# Designing a minibinder against leucyl/phenylalanyl-tRNA--protein transferase

The target is leucyl/phenylalanyl-tRNA--protein transferase, a bacterial enzyme that attaches leucine or phenylalanine to protein N-termini. The site spans its N-terminal segment and nearby strands and loops, mixing aromatic, aliphatic and acidic side chains.

Target sequence: MNSLSYLNQDQQSFPPPEQALSDPNGLLAVGGDLQPERLLNAYYNGIFPWFNQDDPILWWSPDPRAVFAPGNLRVSRSLIKYLKKQSWTFSINKQFPAVIRGCAAPRAKQEETWISDDIQQAYLSLHQQGHAHSIEVWEDDILIGGLYGLAIGQVFCGESMFHLRTNASKAAMIVLQQHLLRCGFKLIDAQVENPHLDSLGAKSIKRKDFLTLLKHLRDGDVNPDSWLTTEVPIEL

Starting binder, 84 residues: MSDEDREDILRFGRRHGVRPRGYDPDDDNEEALRAFAYQLYRQFGFIPRRSLYRALRRAYREARRAGLLDDDDPLTRFYRRHLR

Computed backbone of the complex, before any changes:
């Protein structure tokens, strides 16, 4: 049985992701901090934090890994028809704090959220440094959905999304993939498969294959203006 | 996987109206149950507490022996509240 590594404040490196436990799946390390440098190093190596408020910091690299290639999202005809009836608009980075708050808020029939105040502050810091980014979905100047994540070279690491109107998070994903494709991104890291992402065509691949892709893509170039705050279209 | 973790996974699913895909308890298909735990983890933030606590207890003991922990470390505080 592999042993879980403890990270202290002086240790910036992570153990190899292959050392992650099978039970709980993907648990790699405990401790450390949420400083921007450590967080960026984690994502650069296929590792992400996830922990509840009462827990110590937990670091994960699960097997398998859920991914998309930009341009490969499954967008059904019924979804397109639905979205064409809406008067929604979309933006990049216009309200990152509101998006992460929306992702952290309890939803109907959901009793717990993992996105604590500490997580929110850490990702706000990454946003201020130009590493974390958001897509906003608007109806009549009301934020009705969105998503956020980190850009690591040619990889976008999707963190979370929310919706207050049916399909608003799916619309945000469509906008995201179209924007990423235009900007030269090659991979969306969704970390862990779930039914919402599965409906959009996420693929589960072995962690080994994900890490190989990440190594090839994490230092690649994208359009330097990819994340400027702007209105962005949806192409249906 | 322990019987306690299996029960925790299935009970959490029932509480939230979610059924495991491809899991048949009569088939002893641990892989399908791990996939279901995976779904619960991503969708609800659920981790079976026995396996998590076992991993954290071991990590605490190793870090303590190596002199890496003080009384204020979040892992030390978590150990005292939940893992003793």

Every structure and binding effect described here is computed, not measured. Each variant is built on and compared with the current lead, initially the starting binder.

## Around the target's P24 loop

What does I47L do in the binder loop following helix 2?

Result: The ranking is essentially unchanged. Isoleucine rests against target P24, W50 and W60, whereas leucine only grazes W60, suggesting that this hydrophobic contact is dispensable.

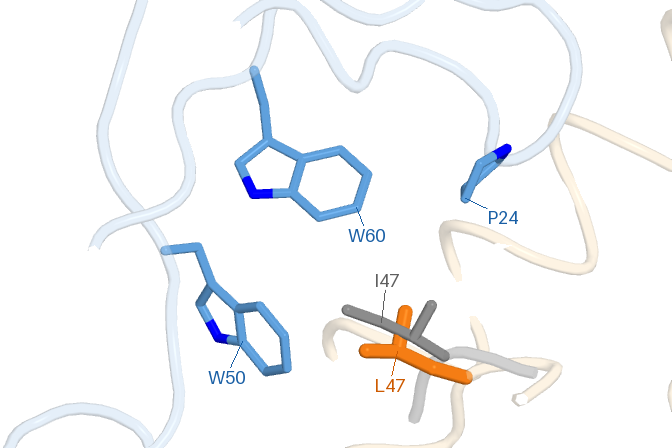
I47L near target P24, W50 and W60, with the old side chain gray, the new orange and target residues blue. Here and below, any dashes link polar atoms that lie close in one sampled model; the text counts only contacts that most of the models share.

How does R34Q fare in binder helix 2?

Result: The predicted effect is neutral. Arginine hydrogen-bonds to the backbone of target S22, while the shorter glutamine finds no lasting partner. That bond seems to contribute little.

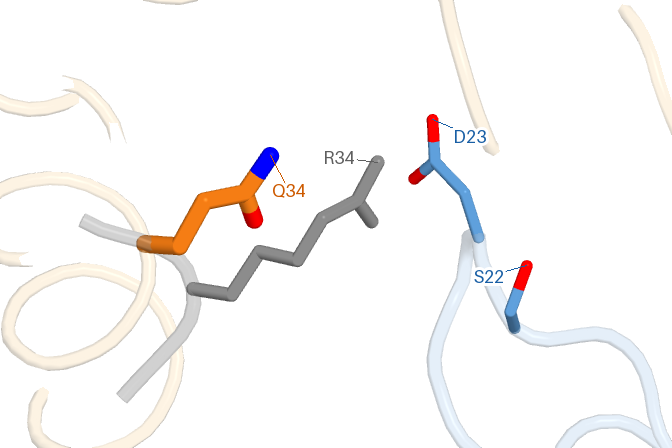
R34Q beside target S22 and D23.

What follows from S51V in binder helix 3 together with loop edit D73V?

Result: The predicted effect is strongly negative, and the variant is dropped. Binder S51 touches target D23 and P24, hydrogen-bonding to D23, while binder D73 hydrogen-bonds to target Y6. Valine's side chain can make neither bond, a plausible cause. However, the variant cannot be placed reliably, and neither edit can be blamed individually.

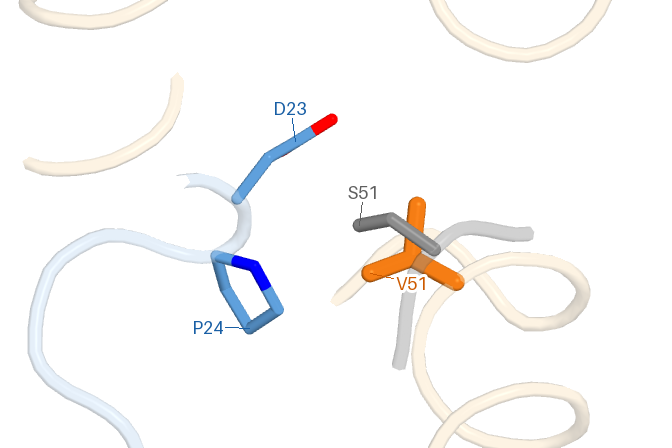
S51V beside target D23 and P24.

## The target's N-terminal segment and tryptophan patch

What happens with A59V in binder helix 3?

Result: The variant ranks level with the current lead. Alanine touches target L4, and the bulkier valine also reaches S5 and Y6. Losses elsewhere, including binder E62's hydrogen bond to target S3, may offset this.

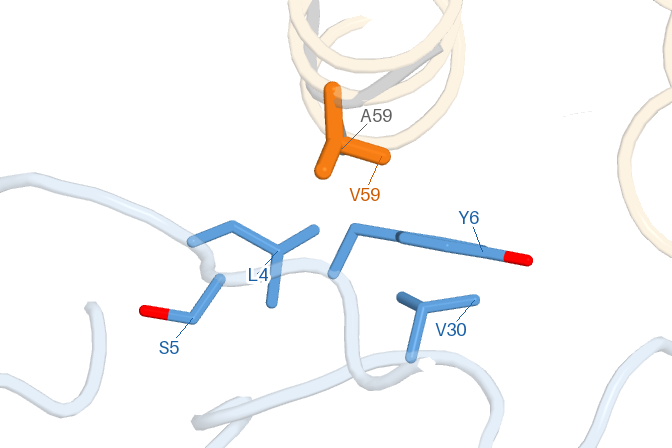
A59V among target L4, S5, Y6 and V30.

How does the charge reversal E62K fare on the same helix?

Result: No clear effect is predicted. Glutamate and lysine both hydrogen-bond to target S3, whose hydroxyl can donate or accept, so the sign of the charge appears unimportant.

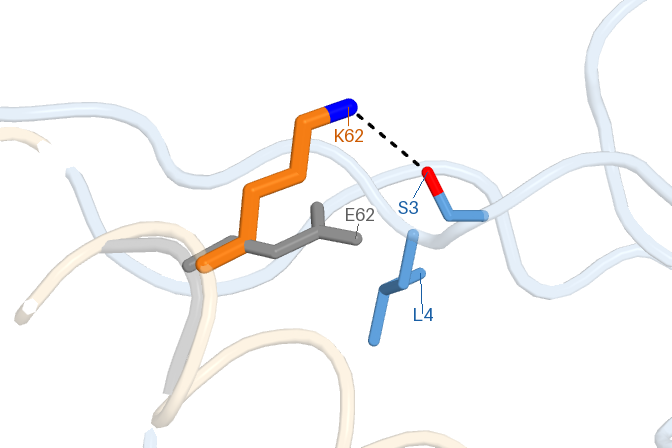
E62K near target S3 and L4.

What does Y41L do in binder helix 2?

Result: The ranking holds steady. Tyrosine lies against target W50, W60 and V192. Leucine loses V192 but keeps the tryptophans, so a smaller hydrophobic side chain seems adequate.

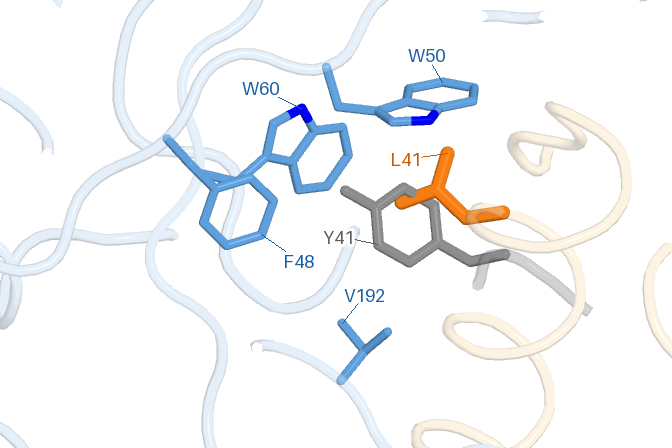
Y41L with target F48, W50, W60 and V192.

What comes of L68Y, in the loop after binder helix 3?

Result: It ranks neither higher nor lower. Both side chains lean on target Y6, and the aromatic ring reaches no new partner.

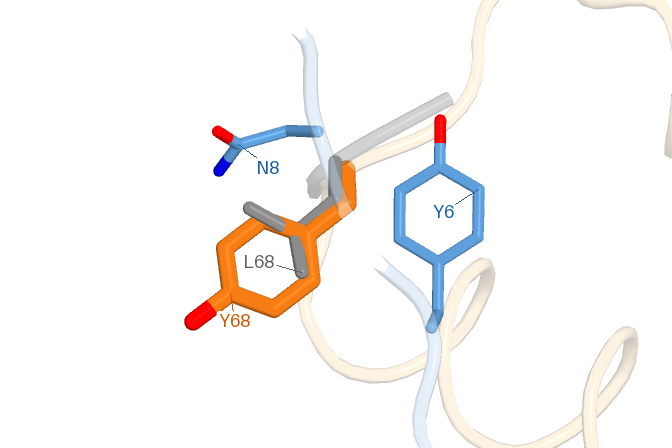
L68Y near target Y6 and N8.

And L69R, next door?

Result: The predicted effect is again neutral. Leucine's contact with target Y6 disappears, and arginine forms no stable replacement. Other binder residues around Y6 may suffice.

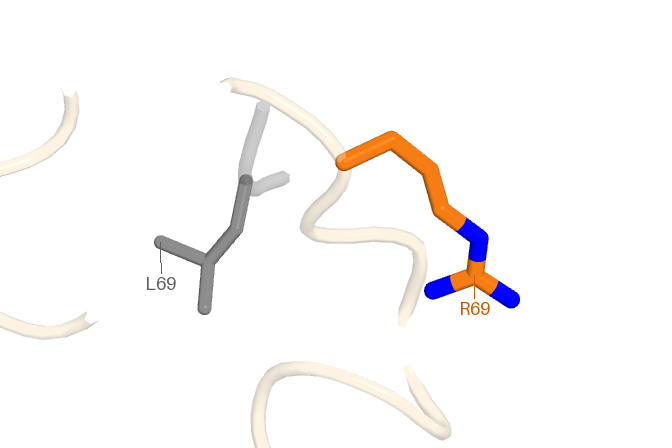
L69R, with the old binder overlaid on the new pose and no target residue near enough to draw.

## Salt bridges and hydrophobic surfaces

How does R21S fare in the loop before binder helix 2?

Result: The ranking barely moves. Arginine's salt bridge to target D198 is lost, and serine stays clear of the target. Water competes for exposed charges, which may explain the low cost.

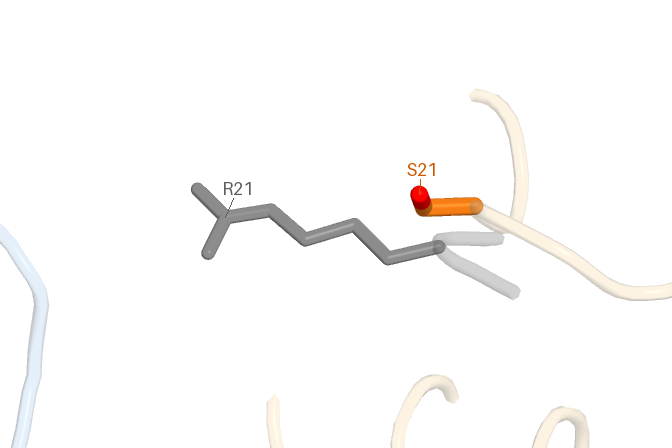
R21S, with the old binder superimposed on the new pose and no target residue in drawing range.

What about R54Q in binder helix 3?

Result: This too ranks alongside the current lead. Uncharged glutamine gives up arginine's salt bridge to target D23, another apparently expendable pairing.

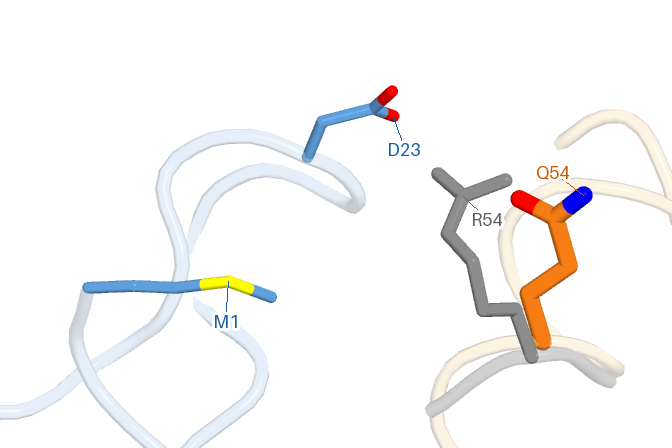
R54Q near target M1 and D23.

What does L75F do in binder helix 4?

Result: The predicted effect is negligible. Phenylalanine keeps leucine's contacts with target Y6 and V30 and extends to P56. Meanwhile binder D73 no longer presses against target Y6, perhaps cancelling the gain.

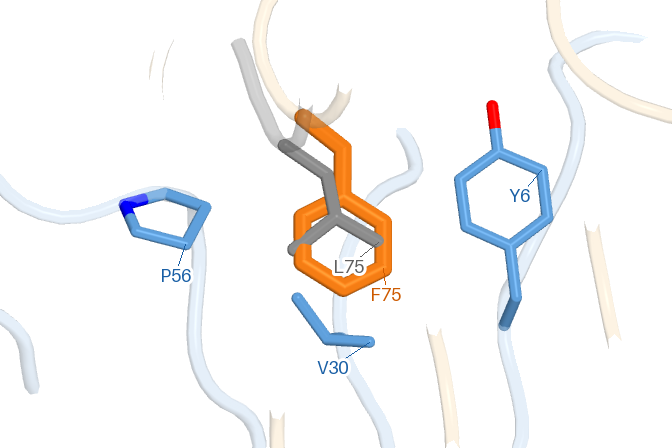
L75F among target Y6, V30 and P56.

How does Y41K fare in binder helix 2?

Result: The ranking stays much as it was, so the starting binder remains the current lead. Charged lysine abandons tyrosine's contacts with target W50, W60 and V192, and the binder shifts position. The contacts do not explain why this costs so little.

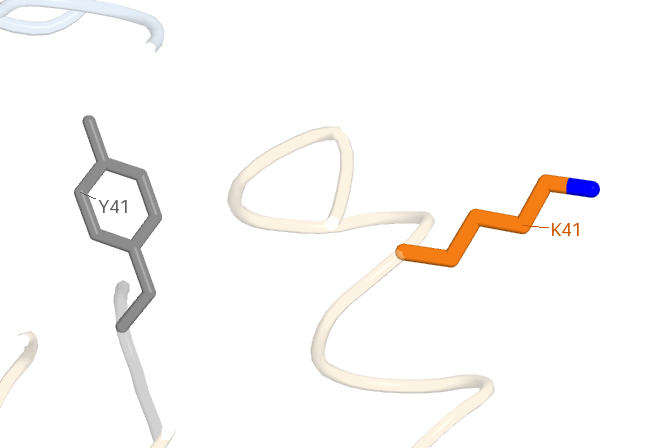
Y41K, with the old binder overlaid on the new pose and no target residue close enough to show.

## The face of binder helix 2

What happens with R34W?

Result: The predicted effect is positive, and this variant becomes the current lead. Arginine's hydrogen bond to the target S22 backbone gives way to an indole ring lying along target D23, P24 and N25. Binder E31 also reaches target P64. Since glutamine here was neutral, the benefit probably comes from covering the loop with a broad ring rather than from removing the charge.

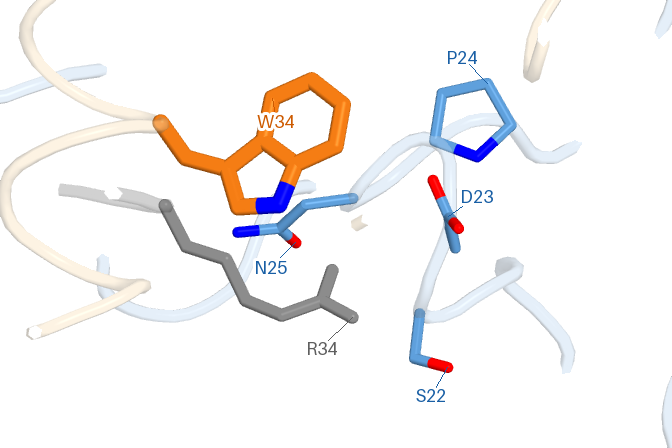
R34W along target S22, D23, P24 and N25.

What do Y41W and I47L do together?

Result: The pair ranks higher, and both edits are carried forward. In the lead carrying R34W, binder Y41 touches target W50, F51 and W114 and hydrogen-bonds to the F51 backbone. Tryptophan keeps W50 and F51, trades W114 for W60, and hydrogen-bonds to target N52. At binder position 47, isoleucine only brushes target N52 and D55, and leucine has no persistent partner. Binder R49 gains a salt bridge to target D55, while binder R42 loses hydrogen bonds to target E159 and Q191.

An indole suits a patch offering both aromatic surface and a polar partner. Still, I47L was neutral alone only in the starting binder, and Y41W is never tried alone, so the credit stays with the pair.

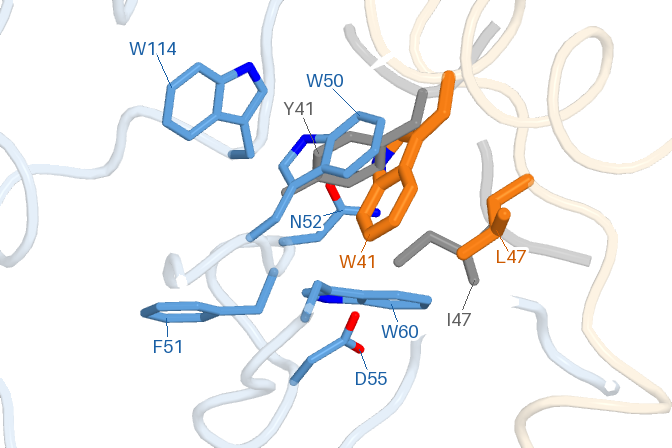
Y41W and I47L with target W50, F51, N52, D55, W60 and W114.

How does F44N fare near the end of helix 2?

Result: It ranks lower and is set aside. Neither side chain has a lasting target contact, so the interface does not explain the drop. Phenylalanine may support the binder's own fold, and asparagine is also less favorable in helices.

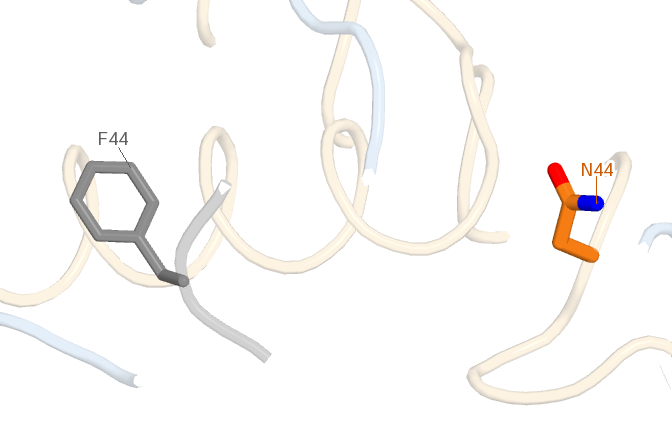
F44N, with the old binder superimposed on the new pose and no target residue near enough to draw.

What does Y38W do in the middle of helix 2?

Result: The predicted effect is positive, making this the current lead. Tyrosine touches target N25, W50, W60 and V192 and hydrogen-bonds to the N25 backbone. Tryptophan gives up that bond and W60, keeps the other contacts and adds target P62. The binder's G45 backbone also gains a hydrogen bond to target N52. The larger ring may fit this mostly nonpolar surface better.

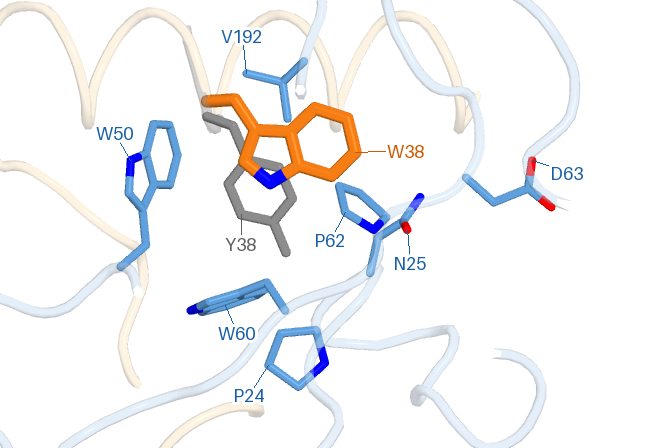
Y38W among target P24, N25, W50, W60, P62, D63 and V192.

## The assembled interface

The best design carries R34W, Y38W, Y41W and I47L. It ranks far higher than the start, and its interface is predicted with confidence.

Final binder: MSDEDREDILRFGRRHGVRPRGYDPDDDNEEALWAFAWQLWRQFGFLPRRSLYRALRRAYREARRAGLLDDDDPLTRFYRRHLR

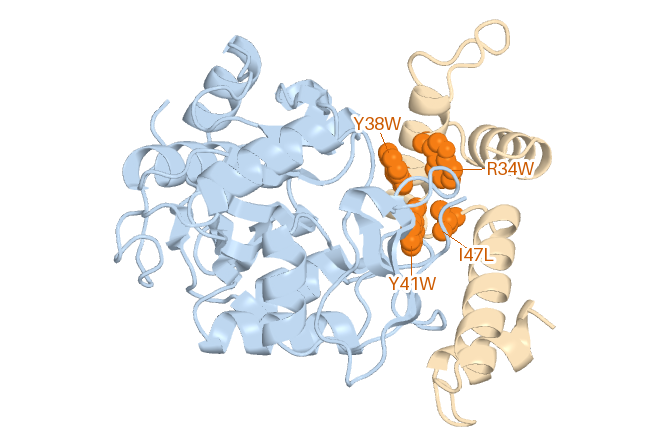
The final complex, with the target pale blue, the binder pale orange and side chains differing from the start as orange spheres.

## What this target wants

The predictions favor large aromatic side chains along binder helix 2. Tryptophan at 34 covers target D23 to N25, and tryptophan at 38 meets target N25, W50, P62 and V192. Tryptophan at 41, favored together with leucine at 47, lies against target W50, F51 and W60 while hydrogen-bonding to N52.

They also favor keeping binder S51 and D73 as polar partners for target D23 and Y6. Hydrophobic binder residues 59, 68 and 75 meet the target's N-terminal segment, but enlarging them brings no predicted gain, and the starting salt bridges from binder R21 and R54 are individually dispensable. The changes to avoid are valine at binder positions 51 and 73 together, and asparagine in place of binder F44, even though that residue makes no lasting target contact.